Biochemist: A loop glutamate, ringed by binder arginines and aromatics, stands out on our target, a YpoC-like domain-containing protein from Bacillaceae.

The target is: MKEMTLSIPLQLKDPFFFPDLKVRVDTSHIIPYEPFFAYEILYFNEESPGSLPWVDHEYFINNILKSWREGEECLKTLFNKRSKDTLPLMKKSIAQAYMLLYWSNSMPVILNSDITPIDSLSIKPVNAGERMSFIRINPTLFHSFVQLSQLFVEQHKQYAKSLALKRAREN

The starting nanobody is: QLQLVESGGGLVQAGGSLRLSCTASGSVFLMGWFRQGPGKEREFVAYIFWRSGRAYYADSVKGRFTISRDNAKNTLYLQMNSLKSEDTAVYYCAAQPSRDSRGLVWGKGTRVTVSS

Here is the predicted structure of the unmutated complex.
């Protein structure tokens, strides 16, 4: 497989993550944050990403949560040191929060709130849209990191509950 | 609500061929096939992007199965060649009606039995 230059689809048009109109994607080695939302970019451009994280989501969500826990520990250290270099890891962590939110609802990530706002999701933290908006506006504040950490905990609980209920119905 | 109706399942000898069909009642963005063998979890087989025709296959069926669609008939096909006993399963048609759909719409399934 190969590297491709693809247009940012309308669903992912968001200057916070994508300052340019096009992005390069390595189709032979898909990393969901290089570029941000690589699976969605391929999917919305009708390229084959292989497995779809929002269809077969348990594996992909477990990987996102593992990566977040590692990033969370790193962010704690950076904020304790009052480092000015928190933004790159905060952006990655915010992207992972979108992945957790949407994939746990069996949807690809949609950043364009005119299409599918966070608050329309079936399982979500209380006031998730407003809280995510605050975090995105203030991504280098310690309070934003604390809120982001809380969103991960809350969404993970909602996802685990959703899986348990689904399994009970199937049994 | 989008409806999916499968057909074409049946009994076939190992090494044989079978063609499954699935007709959709409305617009689709992506359609595909999944299967569930006896005592196994449901597994992915193949999908196709409706407009472009670009397809993706599970490794276990690559080279033996061909997914295709007829836009005029709004129908998905799965041509299954060189069938093996491990291909025995209930085959499910699935679709995402739009790029922004929540989850997949599922058909009721069609049974394929491959005898040795």
């Amino acid at each position: 497989m190969k590297e491709m230059t693809l247009s940012i689809p309308l669903q992912l048009k968001d200057p916070f993550f994508f300052p340019d109109l096009k992005v390069r994607v390595d189709t032979s080695h898909i990393i969901p944050y290089e570029p941000f939302f690589a699976y969605e970019i391929l999917y919305f451009n009708e390229e084959s990403p292989g497995s779809l994280p929002w269809v077969d989501h348990e594996y992909f969500i477990n990987n996102i949560l593992k990566s977040w826990r590692e990033g969370e520990e790193c962010l704690k250290t950076l904020f304790n040191k009052r480092s000015k270099d928190t933004l790159p890891l905060m952006k990655k962590s915010i992207a992972q929060a979108y992945m957790l939110l949407y994939w746990s609802n069996s949807m690809p990530v949609i950043l364009n709130s005119d299409i599918t706002p966070i608050d329309s999701l079936s399982i979500k933290p209380v006031n998730a849209g407003e809280r995510m908006s605050f975090i995105r506006i203030n991504p280098t504040l310690f309070h934003s990191f604390v809120q982001l950490s809380q969103l991960f905990v809350e969404q993970h609980k909602q996802y685990a509950k959703s899986l348990a209920l689904k399994r009970a119905r199937e049994n | 609500q989008l409806q999916l109706v499968e057909s074409g399942g049946g009994l076939v000898q190992a090494g044989g061929s079978l063609r499954l069909s699935c007709t959709a009642s409305g617009s689709v963005f992506l359609m595909g096939w999944f299967r569930q063998g006896p005592g196994k979890e449901r597994e992915f087989v193949a999908y196709i992007f409706w407009r472009s025709g670009r397809a993706y296959y599970a490794d276990s069926v690559k080279g033996r199965f061909t997914i295709s669609r007829d836009n005029a008939k709004n129908t998905l096909y799965l041509q299954m060649n060189s069938l093996k006993s491990e291909d025995t399963a209930v085959y499910y048609c699935a679709a995402q009606p739009s790029r922004d759909s929540r989850g997949l719409v599922w058909g009721k399934g069609t049974r394929v039995t491959v005898s040795s």

Structural biologist: That is target Glu46, numbering each chain sequentially rather than by an antibody scheme. All structures and binding changes here are computed predictions, not measurements.

Biochemist: The first trial is R102Y, in CDR3. Binder Arg102 lies against target Met107 and hydrogen-bonds to Ser120. Is it an upgrade?

Structural biologist: No, a predicted downgrade. The tyrosine cannot be placed reliably; arginine's reach and hydrogen bonding probably suit this spot better.

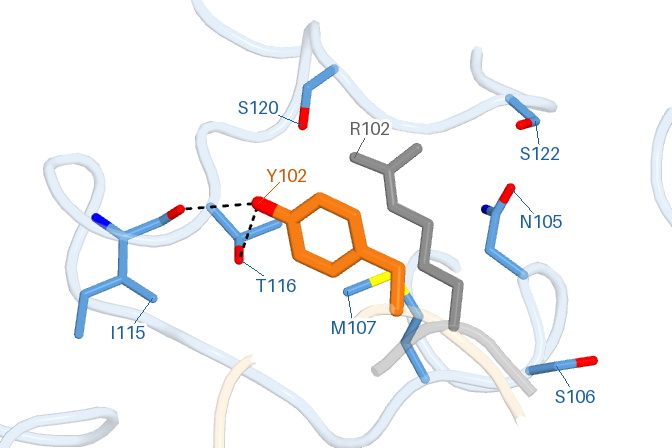
R102Y near target Met107 and Ser120, with the old side chain gray, the new one orange and target residues blue. Only one of the repeated predictions is pictured each time, with dashes for its possible hydrogen bonds; a bond that most other predictions lack is treated as absent in the text.

Biochemist: In CDR2, Phe49 rests on target Tyr43, Glu46 and Glu47. Which way does F49A move binding?

Structural biologist: Sharply downward, in the prediction. Alanine's placement is uncertain, but removing the ring likely leaves a gap.

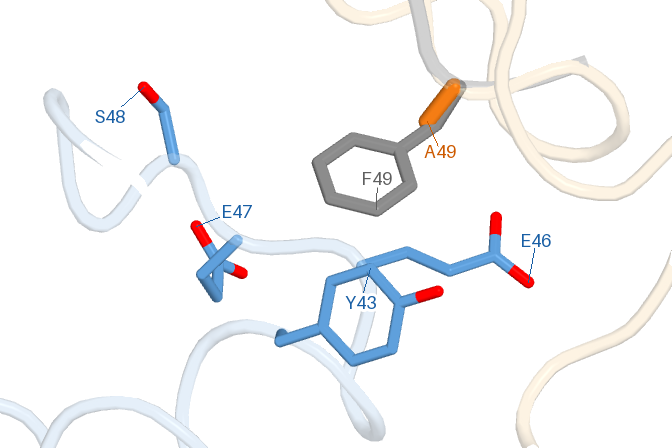
F49A laid onto the earlier design's pose, beside target Tyr43, Glu46 and Glu47.

Biochemist: Binder Arg54 salt-bridges target Glu47 and hydrogen-bonds to the Glu46 backbone. True or false: R54N changes binding very little.

Structural biologist: False; predicted binding improves greatly, and this becomes the working design. Asparagine gives up Glu47 but keeps the backbone bond, and binder Ser52 also gains a bond to that backbone. A compact side chain may fit this loop well enough to outweigh a salt bridge.

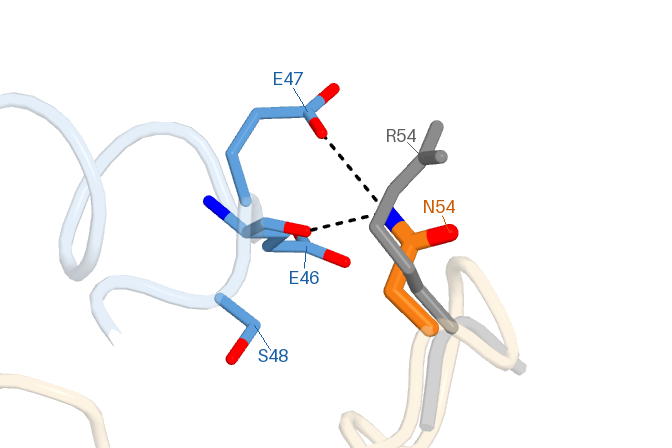
R54N beside target Glu46, Glu47 and Ser48.

Biochemist: Binder Ser101 only grazes target Ser106, Met107 and Pro108. Is S101V an upgrade?

Structural biologist: No, a large predicted downgrade. Valine finds no lasting contact, while binder Leu30 loses target Tyr43 and binder Asp100 loses Ile110. Extra bulk may distort CDR3.

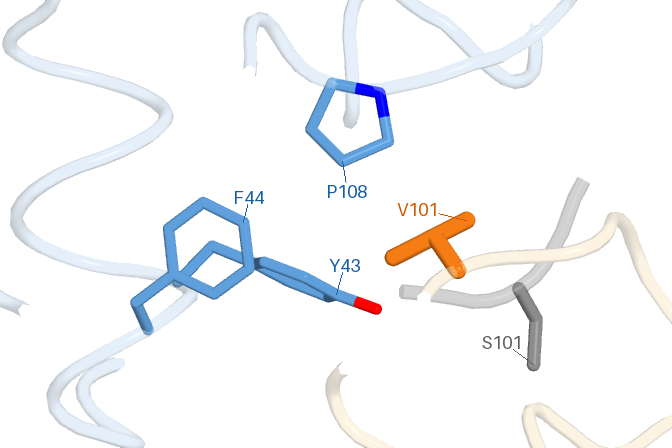
S101V with target Tyr43, Phe44 and Pro108.

Biochemist: Binder Ser52 hydrogen-bonds to target Glu46, and Ala55 brushes target Ser48. Which direction for S52N with A55T?

Structural biologist: Upward: modelled binding improves, and both join the working design. Asn52 bonds to the Glu46 backbone and Thr55 still only brushes Ser48, while binder Leu30 and Asp100 lose target Tyr43 and Gln11, respectively. These contacts don't explain the gain, and neither swap can be credited alone.

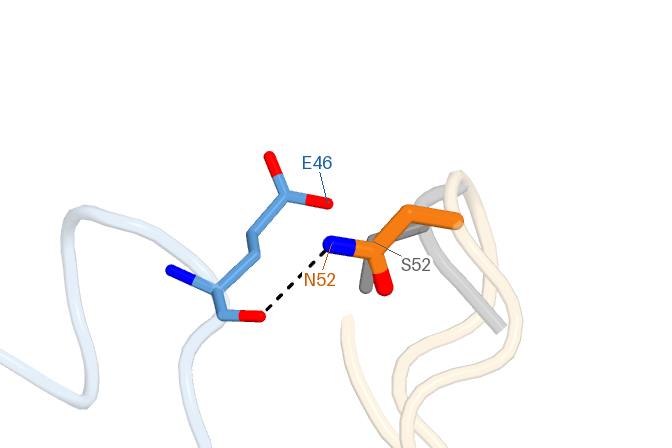
S52N beside target Glu46.

Biochemist: Binder Arg51 leans on target Glu46 and salt-bridges it. True or false: R51S makes little difference.

Structural biologist: True, as predicted, so Arg51 stays. Serine hardly reaches Glu46. The bridge may be dispensable because binder Arg99 also pairs with that glutamate.

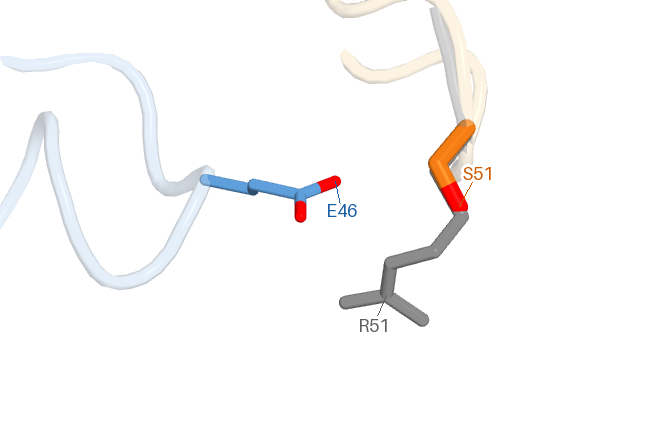
R51S beside target Glu46.

Biochemist: Now F49Y with S101Q. Phe49 covers target Tyr43 and Glu46 through Ser48, while Ser101 skims the target's Ser106 loop. An upgrade?

Structural biologist: No, a steep computed downgrade. Tyr49 bonds to the Glu47 backbone but leaves Ser48, as does binder Tyr47's hydrogen bond, and Gln101 has no stable partner. Despite new hydrogen bonds elsewhere, either swap could be spoiling the fit.

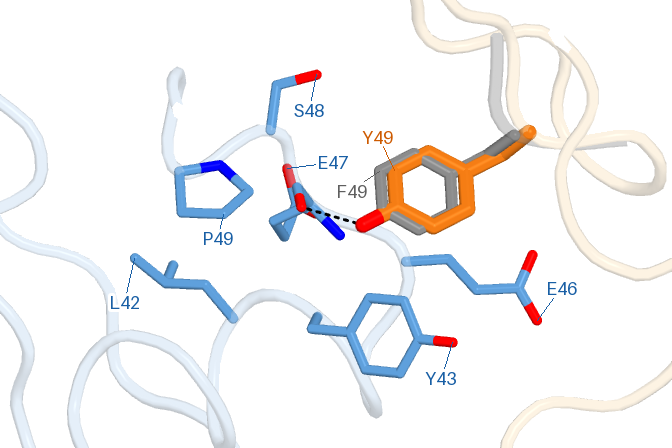
F49Y among target Tyr43, Glu46, Glu47 and Ser48.

Biochemist: Binder Tyr56 lies over target Gly50. Where does Y56L take binding?

Structural biologist: Far downward, by prediction. Leucine has no dependable placement. Glycine leaves the backbone exposed, and a flat ring plausibly covers it better than a branched chain.

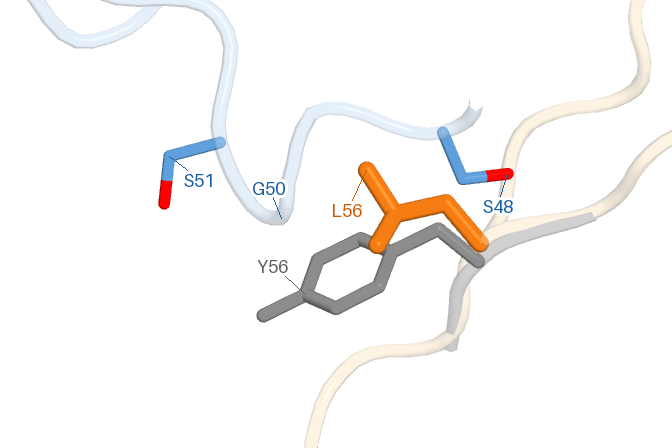
Y56L near target Ser48, Gly50 and Ser51.

Biochemist: R51K comes with S101L, altering the bridge to target Glu46 and the light touch on its Ser106 loop. True or false: little changes.

Structural biologist: False; predicted binding deteriorates badly. Lys51 scarcely meets Glu46, and Leu101 just grazes target Met107. Since serine is tolerated at 51, I suspect bulk at 101, though this trial doesn't separate them.

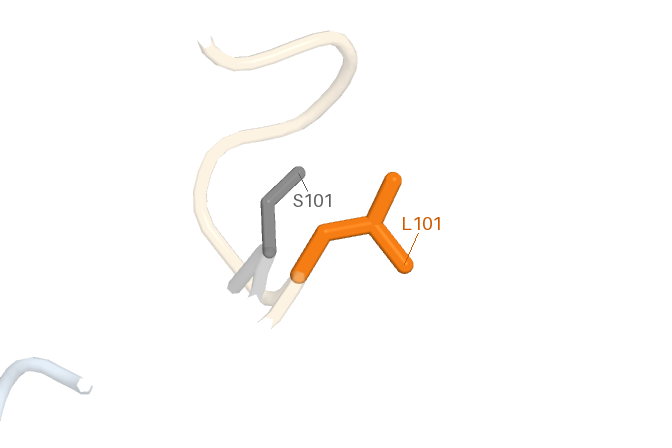
S101L, with no target residue close enough to draw.

Biochemist: In CDR3, Gln96 hydrogen-bonds to Tyr43, on a target helix. Is Q96Y an upgrade?

Structural biologist: Yes, a predicted upgrade, and it enters the working design. Tyr96 settles against target Trp54 and Val55 and bonds to the Ser106 backbone, which binder Gly103 releases. Binder Leu30 and Asp100 regain Tyr43 and Gln11. The ring probably helps by covering a hydrophobic patch while still offering a polar tip.

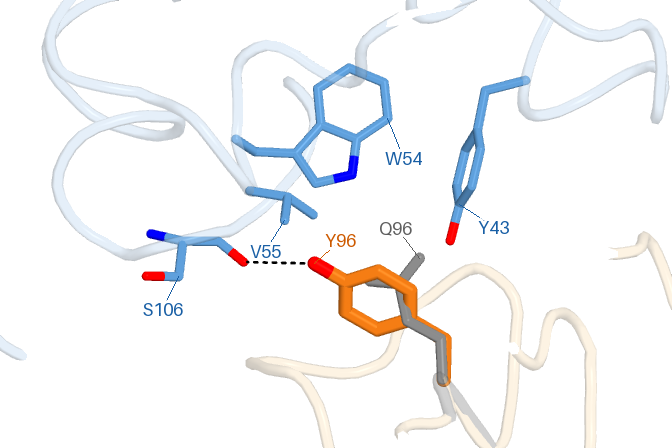
Q96Y among target Tyr43, Trp54, Val55 and Ser106.

Biochemist: Phe49 spans target Tyr43 and the Glu46 loop; binder Asp100 bonds to target Gln11 and touches Ile115. Which direction for F49I with D100E?

Structural biologist: Strongly downward, in the model. Glu100 keeps its partners and adds target Ile110, but Ile49 loses Tyr43 and Glu47. The missing ring is the likelier cause, echoing F49A, though the swaps come together.

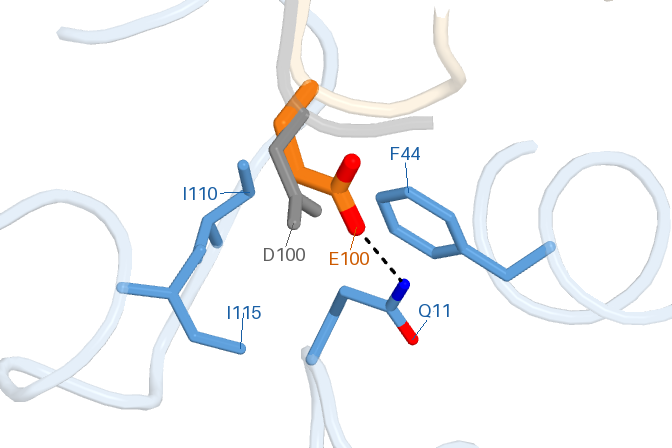
D100E among target Gln11, Phe44, Ile110 and Ile115.

Biochemist: Leu30, in CDR1, touches target Tyr43, and Tyr96 holds target Trp54, Val55 and Ser106. True or false: L30F with Y96N changes little.

Structural biologist: False; expected binding falls sharply. Phe30 adds target Leu52, while Asn96 trades the hydrophobic patch for a bond to Tyr43. Uncovering that patch probably hurts, although Phe30 may contribute.

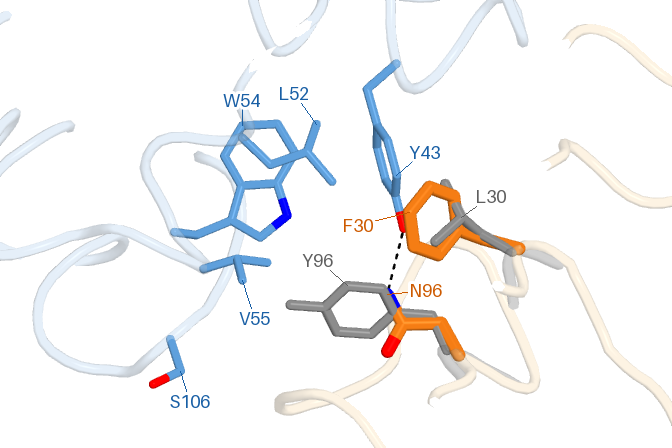
Y96N and L30F with target Tyr43, Leu52, Trp54 and Val55.

Biochemist: Y56F removes the hydroxyl from the ring over target Gly50. An upgrade?

Structural biologist: No, more of a predicted sidegrade, so Tyr56 stays. Phenylalanine covers Gly50 too, suggesting that the ring matters more than the hydroxyl.

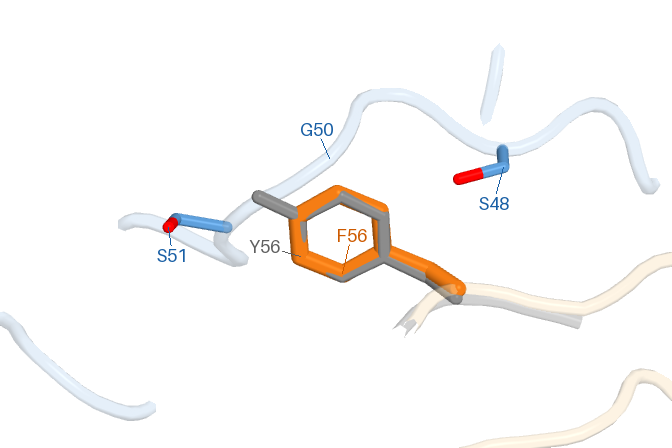
Y56F near target Ser48, Gly50 and Ser51.

Biochemist: Y56M with Y96N replaces the rings on target Gly50 and on Trp54 and Val55. Which way does binding go?

Structural biologist: Steeply downward, as computed. Met56 reaches target Ser48 and Gly50, but Asn96 again leaves its patch for Tyr43. Either lost ring could be responsible.

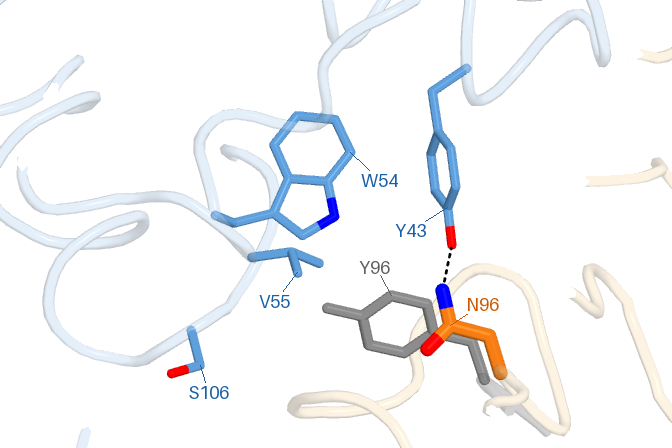
Y96N among target Tyr43, Trp54, Val55 and Ser106.

Biochemist: Tyr47, at CDR2's edge, bonds to target Ser48 and the Gly50 backbone and touches Leu52; Leu30 meets target Tyr43. True or false: L30I with Y47W changes little.

Structural biologist: False; predicted binding is far poorer. Ile30 keeps Tyr43, but Trp47 retains only Leu52. Lost hydrogen bonds and a bulkier ring may explain it, without clearing Ile30.

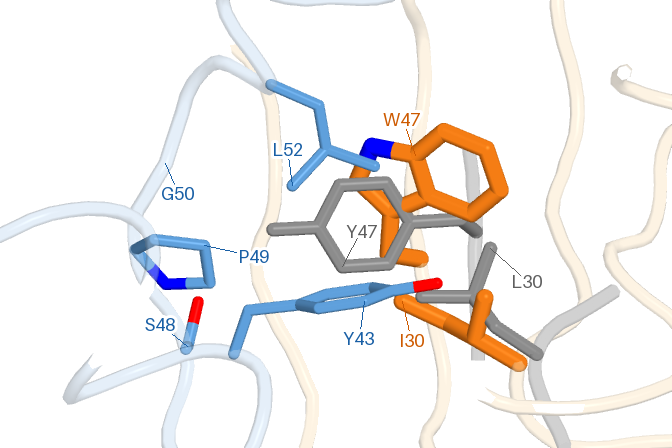
Y47W and L30I with target Tyr43, Ser48, Gly50 and Leu52.

Biochemist: Y47F alone removes the hydroxyl that bonds to target Ser48 and Gly50. Is that an upgrade?

Structural biologist: No, a predicted downgrade. Phe47 keeps only Leu52, and binder Tyr96 slips off target Trp54 and Val55. Here the hydroxyl seems to help align the interface.

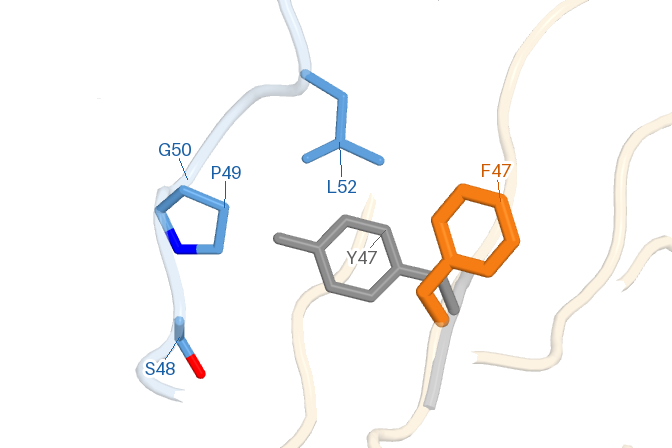
Y47F near target Ser48, Gly50 and Leu52.

Biochemist: Which design comes out best?

Structural biologist: The one carrying S52N, R54N, A55T and Q96Y. Its interface is modelled with confidence, and its predicted binding is far better than the starting nanobody's.

Its sequence is: QLQLVESGGGLVQAGGSLRLSCTASGSVFLMGWFRQGPGKEREFVAYIFWRNGNTYYADSVKGRFTISRDNAKNTLYLQMNSLKSEDTAVYYCAAYPSRDSRGLVWGKGTRVTVSS

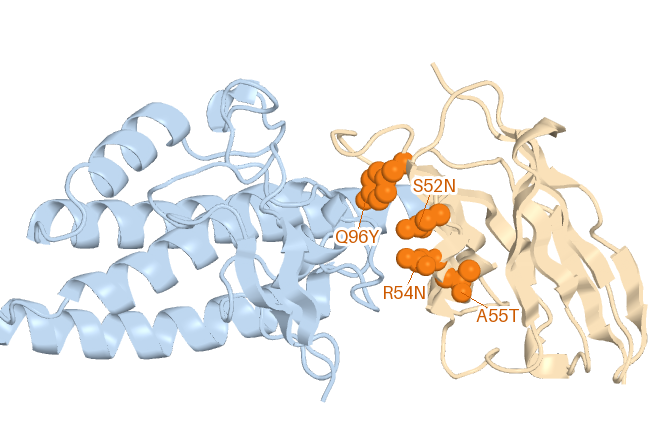
The final complex, with the target pale blue, the binder pale orange and the side chains changed by S52N, R54N, A55T and Q96Y as orange spheres.

Biochemist: So what does this target want from a binder?

Structural biologist: The predictions favor aromatic rings matched to their surroundings: binder Phe49 across target Tyr43 and the Glu46 loop, Tyr47 with its hydroxyl toward target Ser48 and Gly50, tyrosine or phenylalanine at 56 over Gly50, and Tyr96 on target Trp54 and Val55. They also favor compact hydrogen bonding to the Glu46 backbone, from Asn54 and from Asn52, which is tried only alongside Thr55.

Salt bridges from binder positions 51 and 54 look dispensable despite the acidic loop, whereas Arg102 appears worth keeping. The predictions argue against trading the rings for non-aromatic side chains, removing the hydroxyl at 47, or enlarging Ser101, however little it touches.